# Shaping a nanobody against the antitoxin HipB

The surface of HipB covered by this nanobody is mostly helical, with short loops at its edges. Leucine, valine and alanine side chains form a nonpolar patch, bordered by lysines, aspartates and a glutamine. The target is the antitoxin HipB from Gammaproteobacteria, and the sequence used may represent a single domain.

Target: MQITSAKMLANAVRDQRKAQKITQSDTAKLVGIKQTTVSAFENMPEGTKVDTLFKLLAALDLELHVQPRNSNTETQNSNQKWNEEW

Starting nanobody: QVQLVESGGGLVQAGGSLRLACIASGRSISSYNMAWFRQAPGKEREFVAAISRSGDFTYYGESVKGRFTISRDNAKNTVYLQMNRLKPEDTAVYFCAAREGAWAGIEDEEKIDFWGQGTQVTVSS

Modelled complex:
Amino acid sequence: MQITSAKMLANAVRDQRKAQKITQSDTAKLVGIKQTTVSAFENMPEGTKVDTLFKLLAALDLELHVQPRNSNTETQNSNQKWNEEW
Amino acid sequence: QVQLVESGGGLVQAGGSLRLACIASGRSISSYNMAWFRQAPGKEREFVAAISRSGDFTYYGESVKGRFTISRDNAKNTVYLQMNRLKPEDTAVYFCAAREGAWAGIEDEEKIDFWGQGTQVTVSS
């Protein structure tokens, strides 16, 4: 899933937490932050510090990969090109 | 499937030290968050300590914080629990535990995927 906004990131992180049946409180204590900080990220991620984000990712066994936009454009463009030629 | 075998348990005097080892086989422990739990006679199993898959985070039960240290050696496929300043209240069977899921669930015994058989630690006064 490509994530291009803070709200998309917050939704993905919350969904991952819920899928593993992990509470906001459990998430917070294992990385030394407050439960209200987890709640604030999930509801208003735009104000979250980058350091807090990485603690949340670590608690949920998530990692970030930074890559150019359109990394899949060659595949999608190839599909469009092939569809026109084939 | 990972198999976990604890060792290093035994009898020790109060104030002494003991080092437990949990040797994994079948799969690399690099895939797991690892923990120690313990169960004293007549009591429920309780969380002792945990170390994250990457080793970047550790978490300790309040009764052992400052006295116990968890570590991992992925090359030896082993997790250690160094227990210092032991008290009679530390007497229990100690279990190695592995969780494939997220770090945040490690202290919940219901979220543990694999358990060792346990090793007895007895601290005499």

All structures and outcomes here are computed by a structure prediction model, not measured. Residues are numbered sequentially along each chain, without an antibody numbering scheme. Every change is made in the binder, and each design is compared with the baseline, the best design up to that point.

## The CDR3 tip and the CDR2 flank

The change A104S, in CDR3, is predicted to be damaging. The binder's alanine lies against target I22 and A59 and forms a backbone hydrogen bond with A59. With serine, the model cannot place the binder reliably. A hydroxyl is probably costly to bury among these nonpolar side chains, and A104 stays.

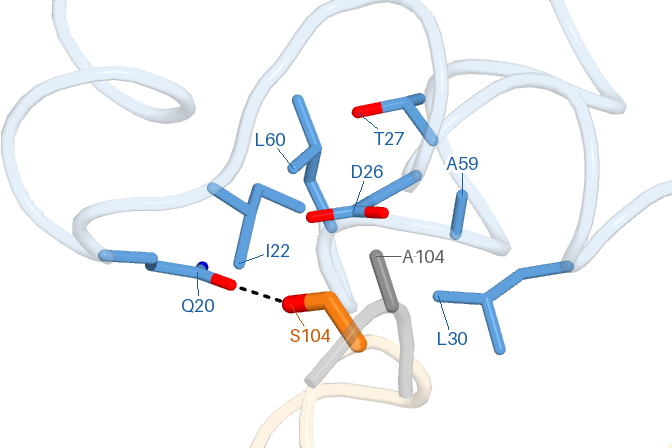
A104S is shown among target residues including I22, A59 and L60, with the old side chain gray, the new one orange and the target's residues blue. Throughout, dashed lines are the polar contacts of just the one model drawn; a bond that most other predictions lack is treated as absent in the text.

With R53K and F57Y together in CDR2, the modelled interface improves. Lysine preserves the arginine's salt bridge to target D61, and tyrosine rests on target V31 and A58 as phenylalanine does. The contacts do not explain the gain, and this design cannot divide the credit. Both changes enter the baseline.

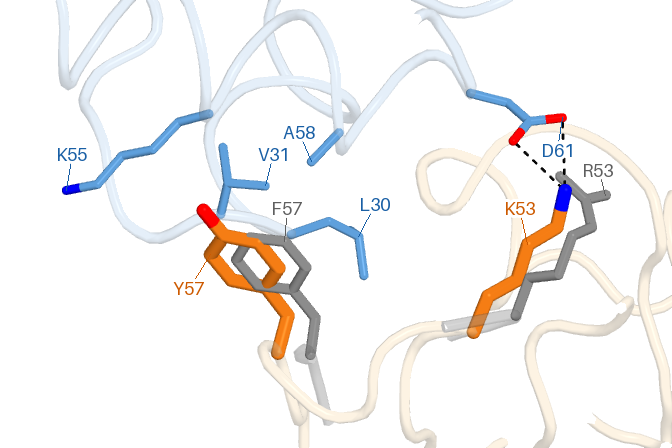
R53K and F57Y are shown with target L30, V31, K55, A58 and D61.

I106Y, in CDR3, is predicted to be strongly deleterious. The isoleucine packs against target L30, whereas the tyrosine variant has no dependable binding mode. A long, rigid ring may not fit the space that suits a compact branched side chain. The baseline keeps I106.

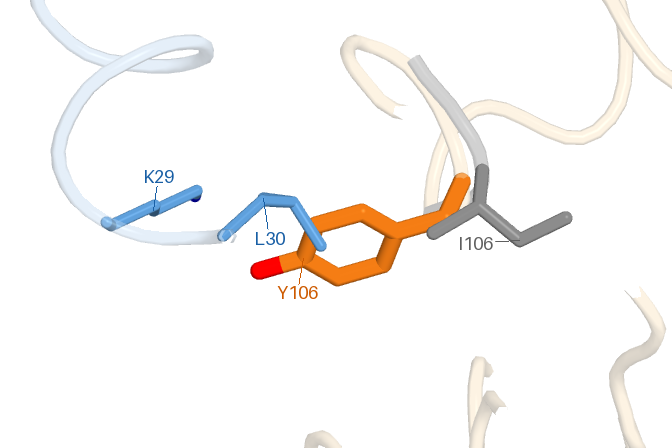
I106Y, overlaid on the earlier design's pose, is shown with target K29 and L30.

## Around target K29, K21 and D61

Combining Y59S in CDR2 with G101K in CDR3 makes the modelled interface deteriorate. In the baseline, binder Y59 covers target K29 and L30, while binder G101 only grazes target D61. The variant's placement is uncertain. Serine gives up a broad packing surface and lysine adds bulk to the loop, so either could be responsible. Neither is kept.

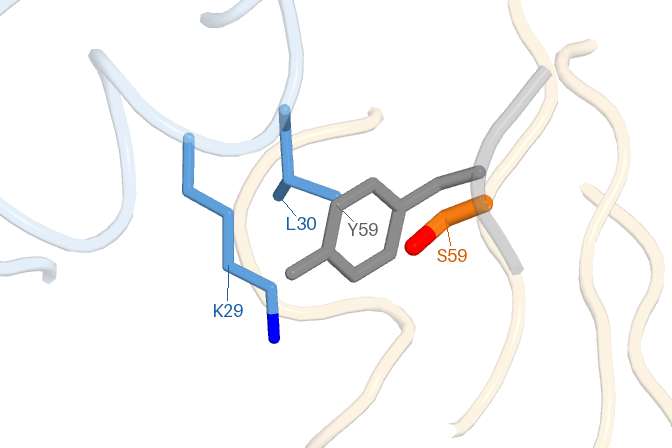
Y59S is shown beside target K29 and L30.

The CDR3 change K111T is predicted to be damaging. The binder's lysine only brushes target Q20 and K21 in this baseline, and threonine makes no lasting contact. So faint an interaction hardly explains the loss, although the lysine may also help shape its own loop. K111 remains.

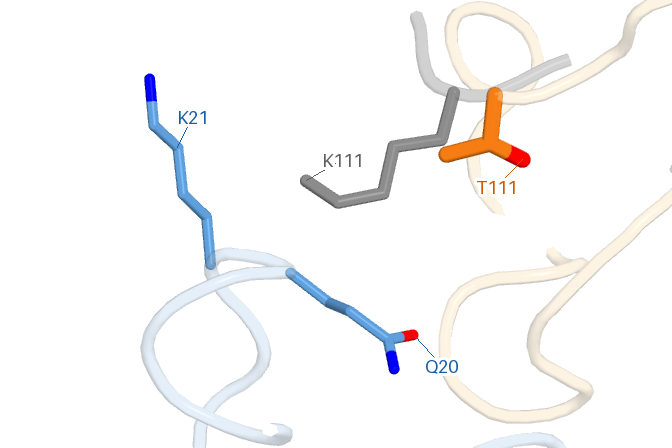
K111T is shown near target Q20 and K21.

N33H, in CDR1, is predicted to be beneficial. The asparagine has no consistent contact with HipB, but histidine rests against target D61 and hydrogen-bonds to it. The backbone of binder W103 also gains a hydrogen bond to D61. The larger side chain seems to bring a donor within reach of the aspartate, and H33 joins the baseline.

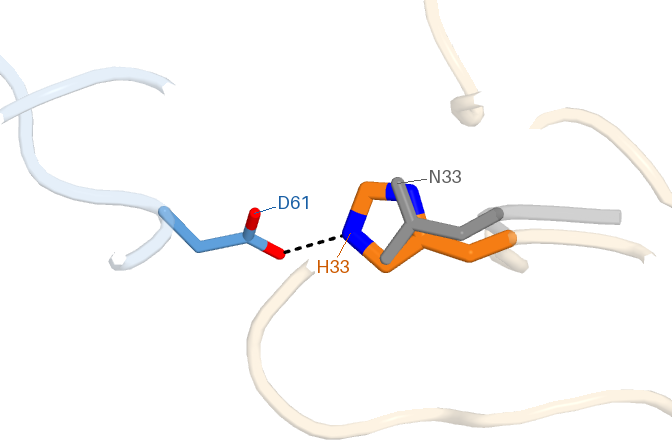
N33H is shown with target D61.

When Y59E in CDR2 is paired with K111D in CDR3, the modelled interface deteriorates sharply. The tyrosine's packing against target K29 and L30 and the lysine's light contact with target Q20 and K21 give way to an unresolved pose. Acids placed near target lysines might seem complementary, but one replaces an aromatic surface and the other reverses a charge. Their effects cannot be separated, and both are discarded.

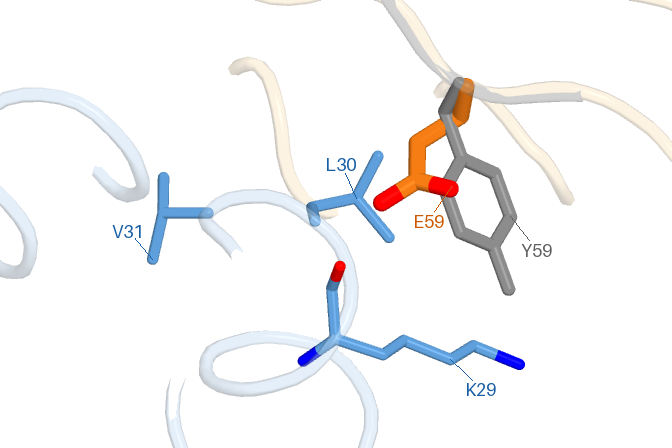
Y59E, overlaid on the earlier design's pose, is shown with target K29, L30 and V31.

## CDR3 along target Q20

A102F is predicted to be severely damaging. The binder's alanine sits against target L60, with its backbone hydrogen-bonded to target Q20. The phenylalanine variant cannot be positioned with confidence. Where the backbone approaches this closely, there is probably room for a methyl group but not a ring. A102 is retained.

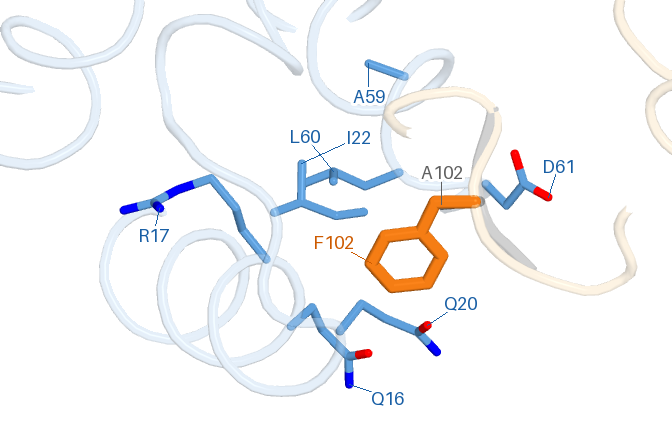
A102F is shown among target residues including Q20, I22, L60 and D61.

For K111Q, the prediction is strongly deleterious. Binder K111 again has only marginal contact with target Q20 and K21, yet with glutamine the whole pose becomes doubtful. Threonine and glutamine both remove a positive charge, which may matter here, but the contacts do not account for the size of this loss. The lysine stays.

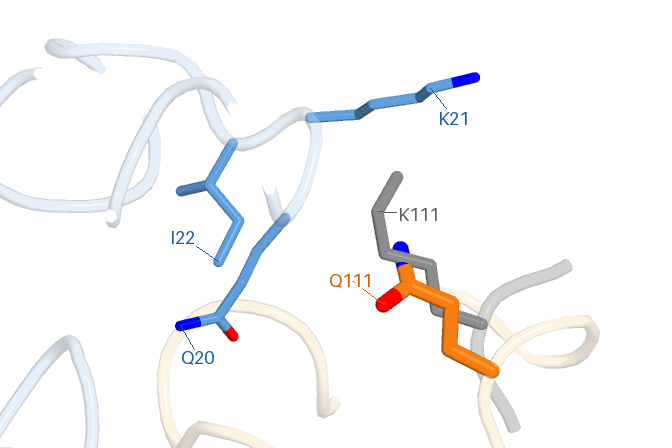
K111Q is shown with target Q20, K21 and I22.

## The helix from target D26 to V31

Reverting the CDR2 tyrosine with Y57F is predicted to be deleterious. Either ring lies on target V31 and A58, but with phenylalanine, binder H33 no longer packs against target D61. This single change suggests that the hydroxyl is useful, although no hydrogen bond to the target is identified for it. Y57 is kept.

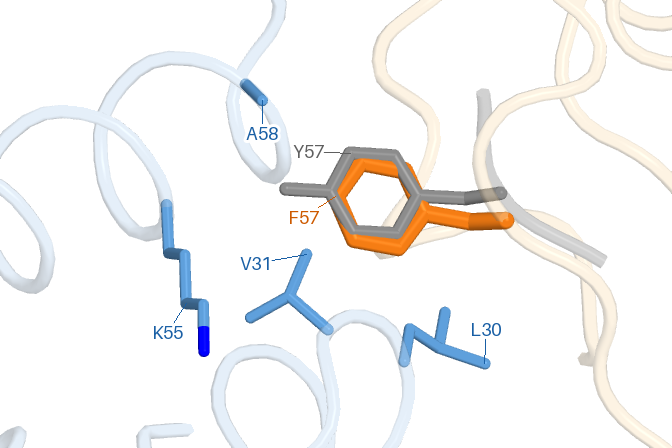
Y57F is shown with target L30, V31, K55 and A58.

With E107K in CDR3, the modelled interface improves greatly. The glutamate forms a salt bridge with target K29 but lies close to the like charge of target D26. Lysine reverses the arrangement, pairing with D26 while sitting near K29, and it also packs against target L30. Elsewhere, binder A104 gains contact with target T27, and binder K111 settles against target K21. Since each residue faces both attraction and repulsion, the advantage plausibly comes from closer seating of the loop. K107 enters the baseline.

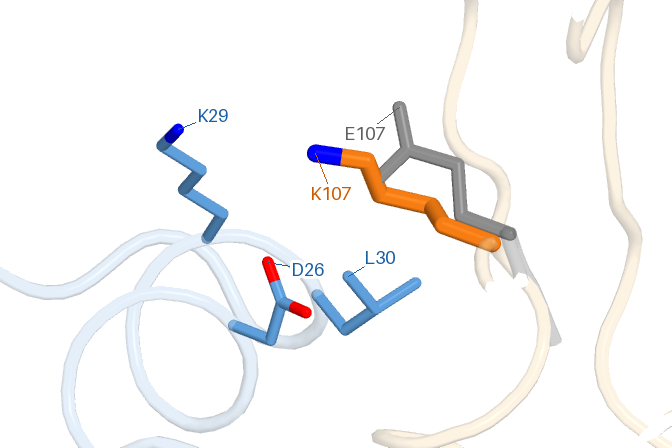
E107K is shown with target D26, K29 and L30.

On this new baseline, Y57F is again predicted to be damaging. Packing against target V31 and A58 persists, and no contact is lost elsewhere. The earlier effect on binder H33 therefore cannot be the whole explanation, and the contacts leave the preference unexplained. Tyrosine stays.

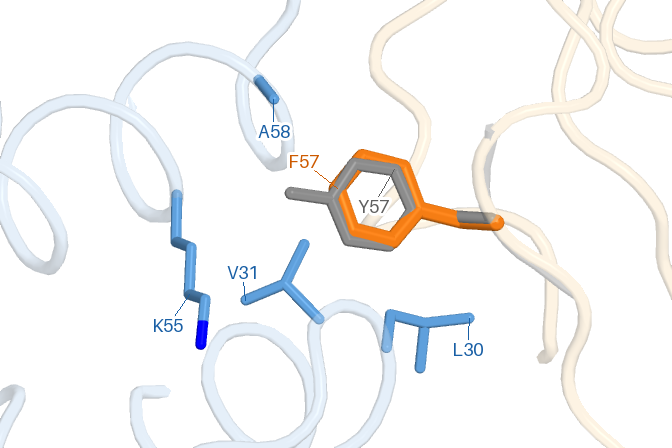
Y57F in the K107 background is shown with target L30, V31, K55 and A58.

K107R is predicted to be neutral. Arginine reproduces the lysine's salt bridge to target D26, its packing against L30 and its proximity to K29. This CDR3 position appears to accept either long, positive side chain. With nothing gained, the baseline keeps lysine.

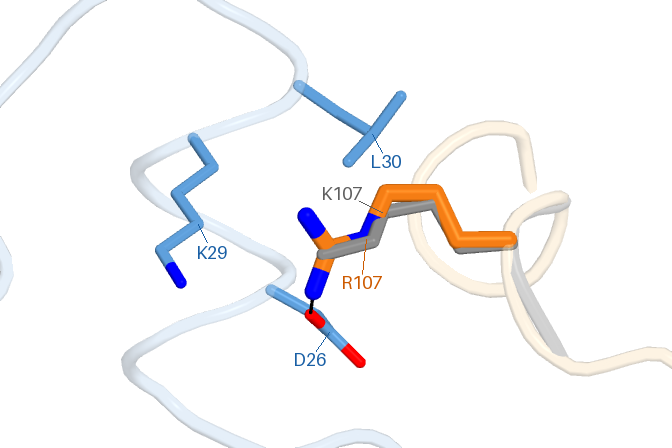
K107R is shown with target D26, K29 and L30.

Making Y59I in CDR2 and K107G in CDR3 together is predicted to be highly deleterious. Both original residues lie against target L30, with the tyrosine also covering K29 and the lysine pairing with D26. The variant has no trustworthy pose. Losing the ring, losing the salt bridge or loosening the loop with glycine could each contribute. Neither change is adopted.

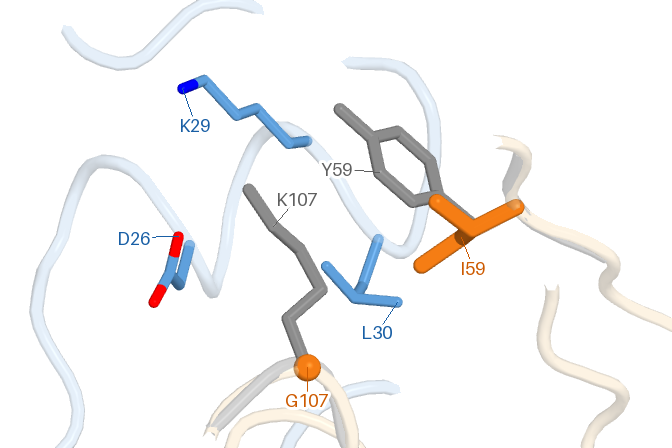
Y59I and K107G, overlaid on the earlier design's pose, are shown with target D26, K29 and L30.

## CDR2 and neighbouring CDR1

Under Y59H alone, the modelled interface deteriorates markedly. Histidine still touches target K29 and L30, so the identity of the partners does not explain the decline. Its smaller, more polar ring may cover the leucine and the lysine's hydrocarbon stem less well. Binder Y59 remains.

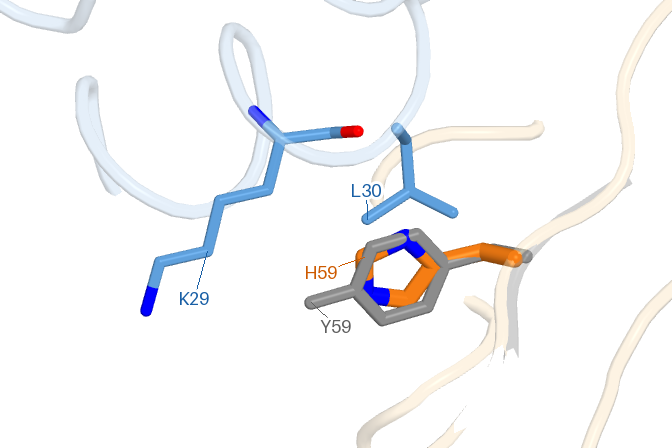
Y59H is shown against target K29 and L30.

Y57K is predicted to be very damaging. The binder's tyrosine lies on target V31 and A58, while the lysine variant finds no convincing placement. A flexible, charged chain is probably a poor substitute for a ring on this nonpolar surface. The change is dropped.

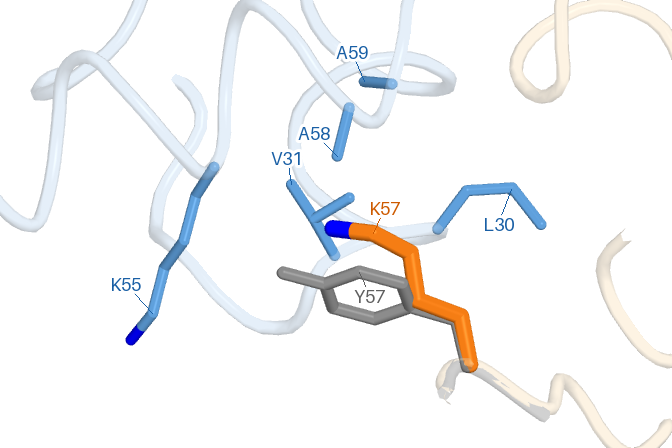
Y57K, overlaid on the earlier design's pose, is shown with target residues including V31, K55 and A58.

I29L, in the binder's CDR1, is predicted to be tolerated, with essentially no change. Neither residue makes sustained contact with HipB, consistent with a conservative exchange outside the interface. The baseline retains isoleucine.

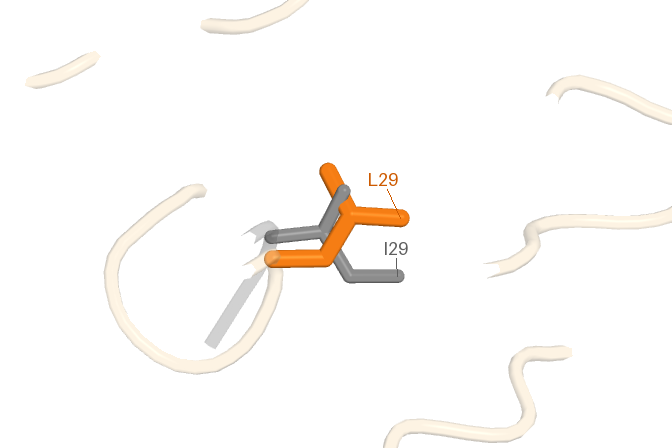
I29L is shown with no target residue close enough to be drawn.

Together, Y57W and Y59D in CDR2 are predicted to be strongly deleterious. The two tyrosines cover target K29, L30, V31 and A58, and without them the model cannot settle on a pose. Tryptophan may be too bulky, or aspartate too short and polar, but this design cannot distinguish the two. Both tyrosines stay.

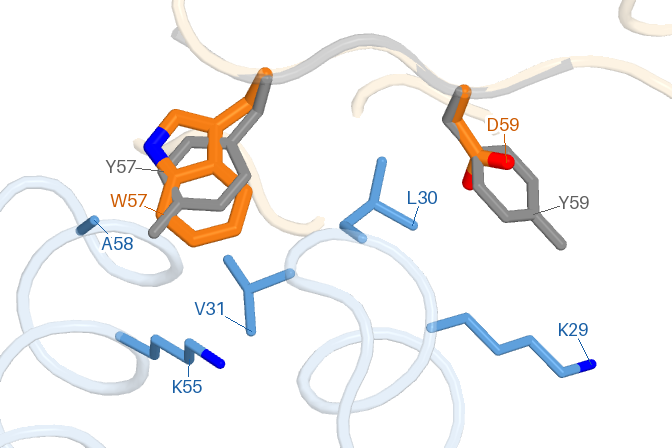
Y57W and Y59D, overlaid on the earlier design's pose, are shown with target K29, L30, V31, K55 and A58.

## The assembled interface

The best design carries N33H, R53K, F57Y and E107K. Its interface is modelled with confidence and is predicted to be far better than that of the starting nanobody.

Final nanobody: QVQLVESGGGLVQAGGSLRLACIASGRSISSYHMAWFRQAPGKEREFVAAISKSGDYTYYGESVKGRFTISRDNAKNTVYLQMNRLKPEDTAVYFCAAREGAWAGIKDEEKIDFWGQGTQVTVSS

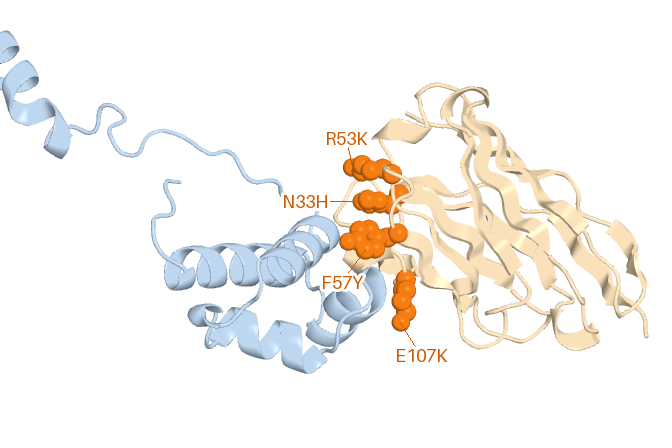
The final complex is shown with the target pale blue, the binder pale orange and the side chains that differ from the start as orange spheres.

The predictions favor a binder that lays CDR3 closely over the target's nonpolar patch. Small alanines suit binder positions 102 and 104, and isoleucine suits 106. Binder W103 lies on target L30 and A59, and binder R99 hydrogen-bonds to target Q20, although neither was varied. In CDR2, tyrosine is favored at both 57, over target V31 and A58, and 59, over target K29 and L30.

Around the rim, the predictions favor histidine at binder position 33 for target D61, and lysine or arginine at 107 for target D26. Binder K53 also pairs with D61, though its advantage over arginine is untested in isolation. Lysine is preferred at binder position 111, beside target K21.

The predictions argue against large rings at binder positions 102 and 106, serine at 104, glutamate at 107, and replacing K111 or either interface tyrosine in CDR2.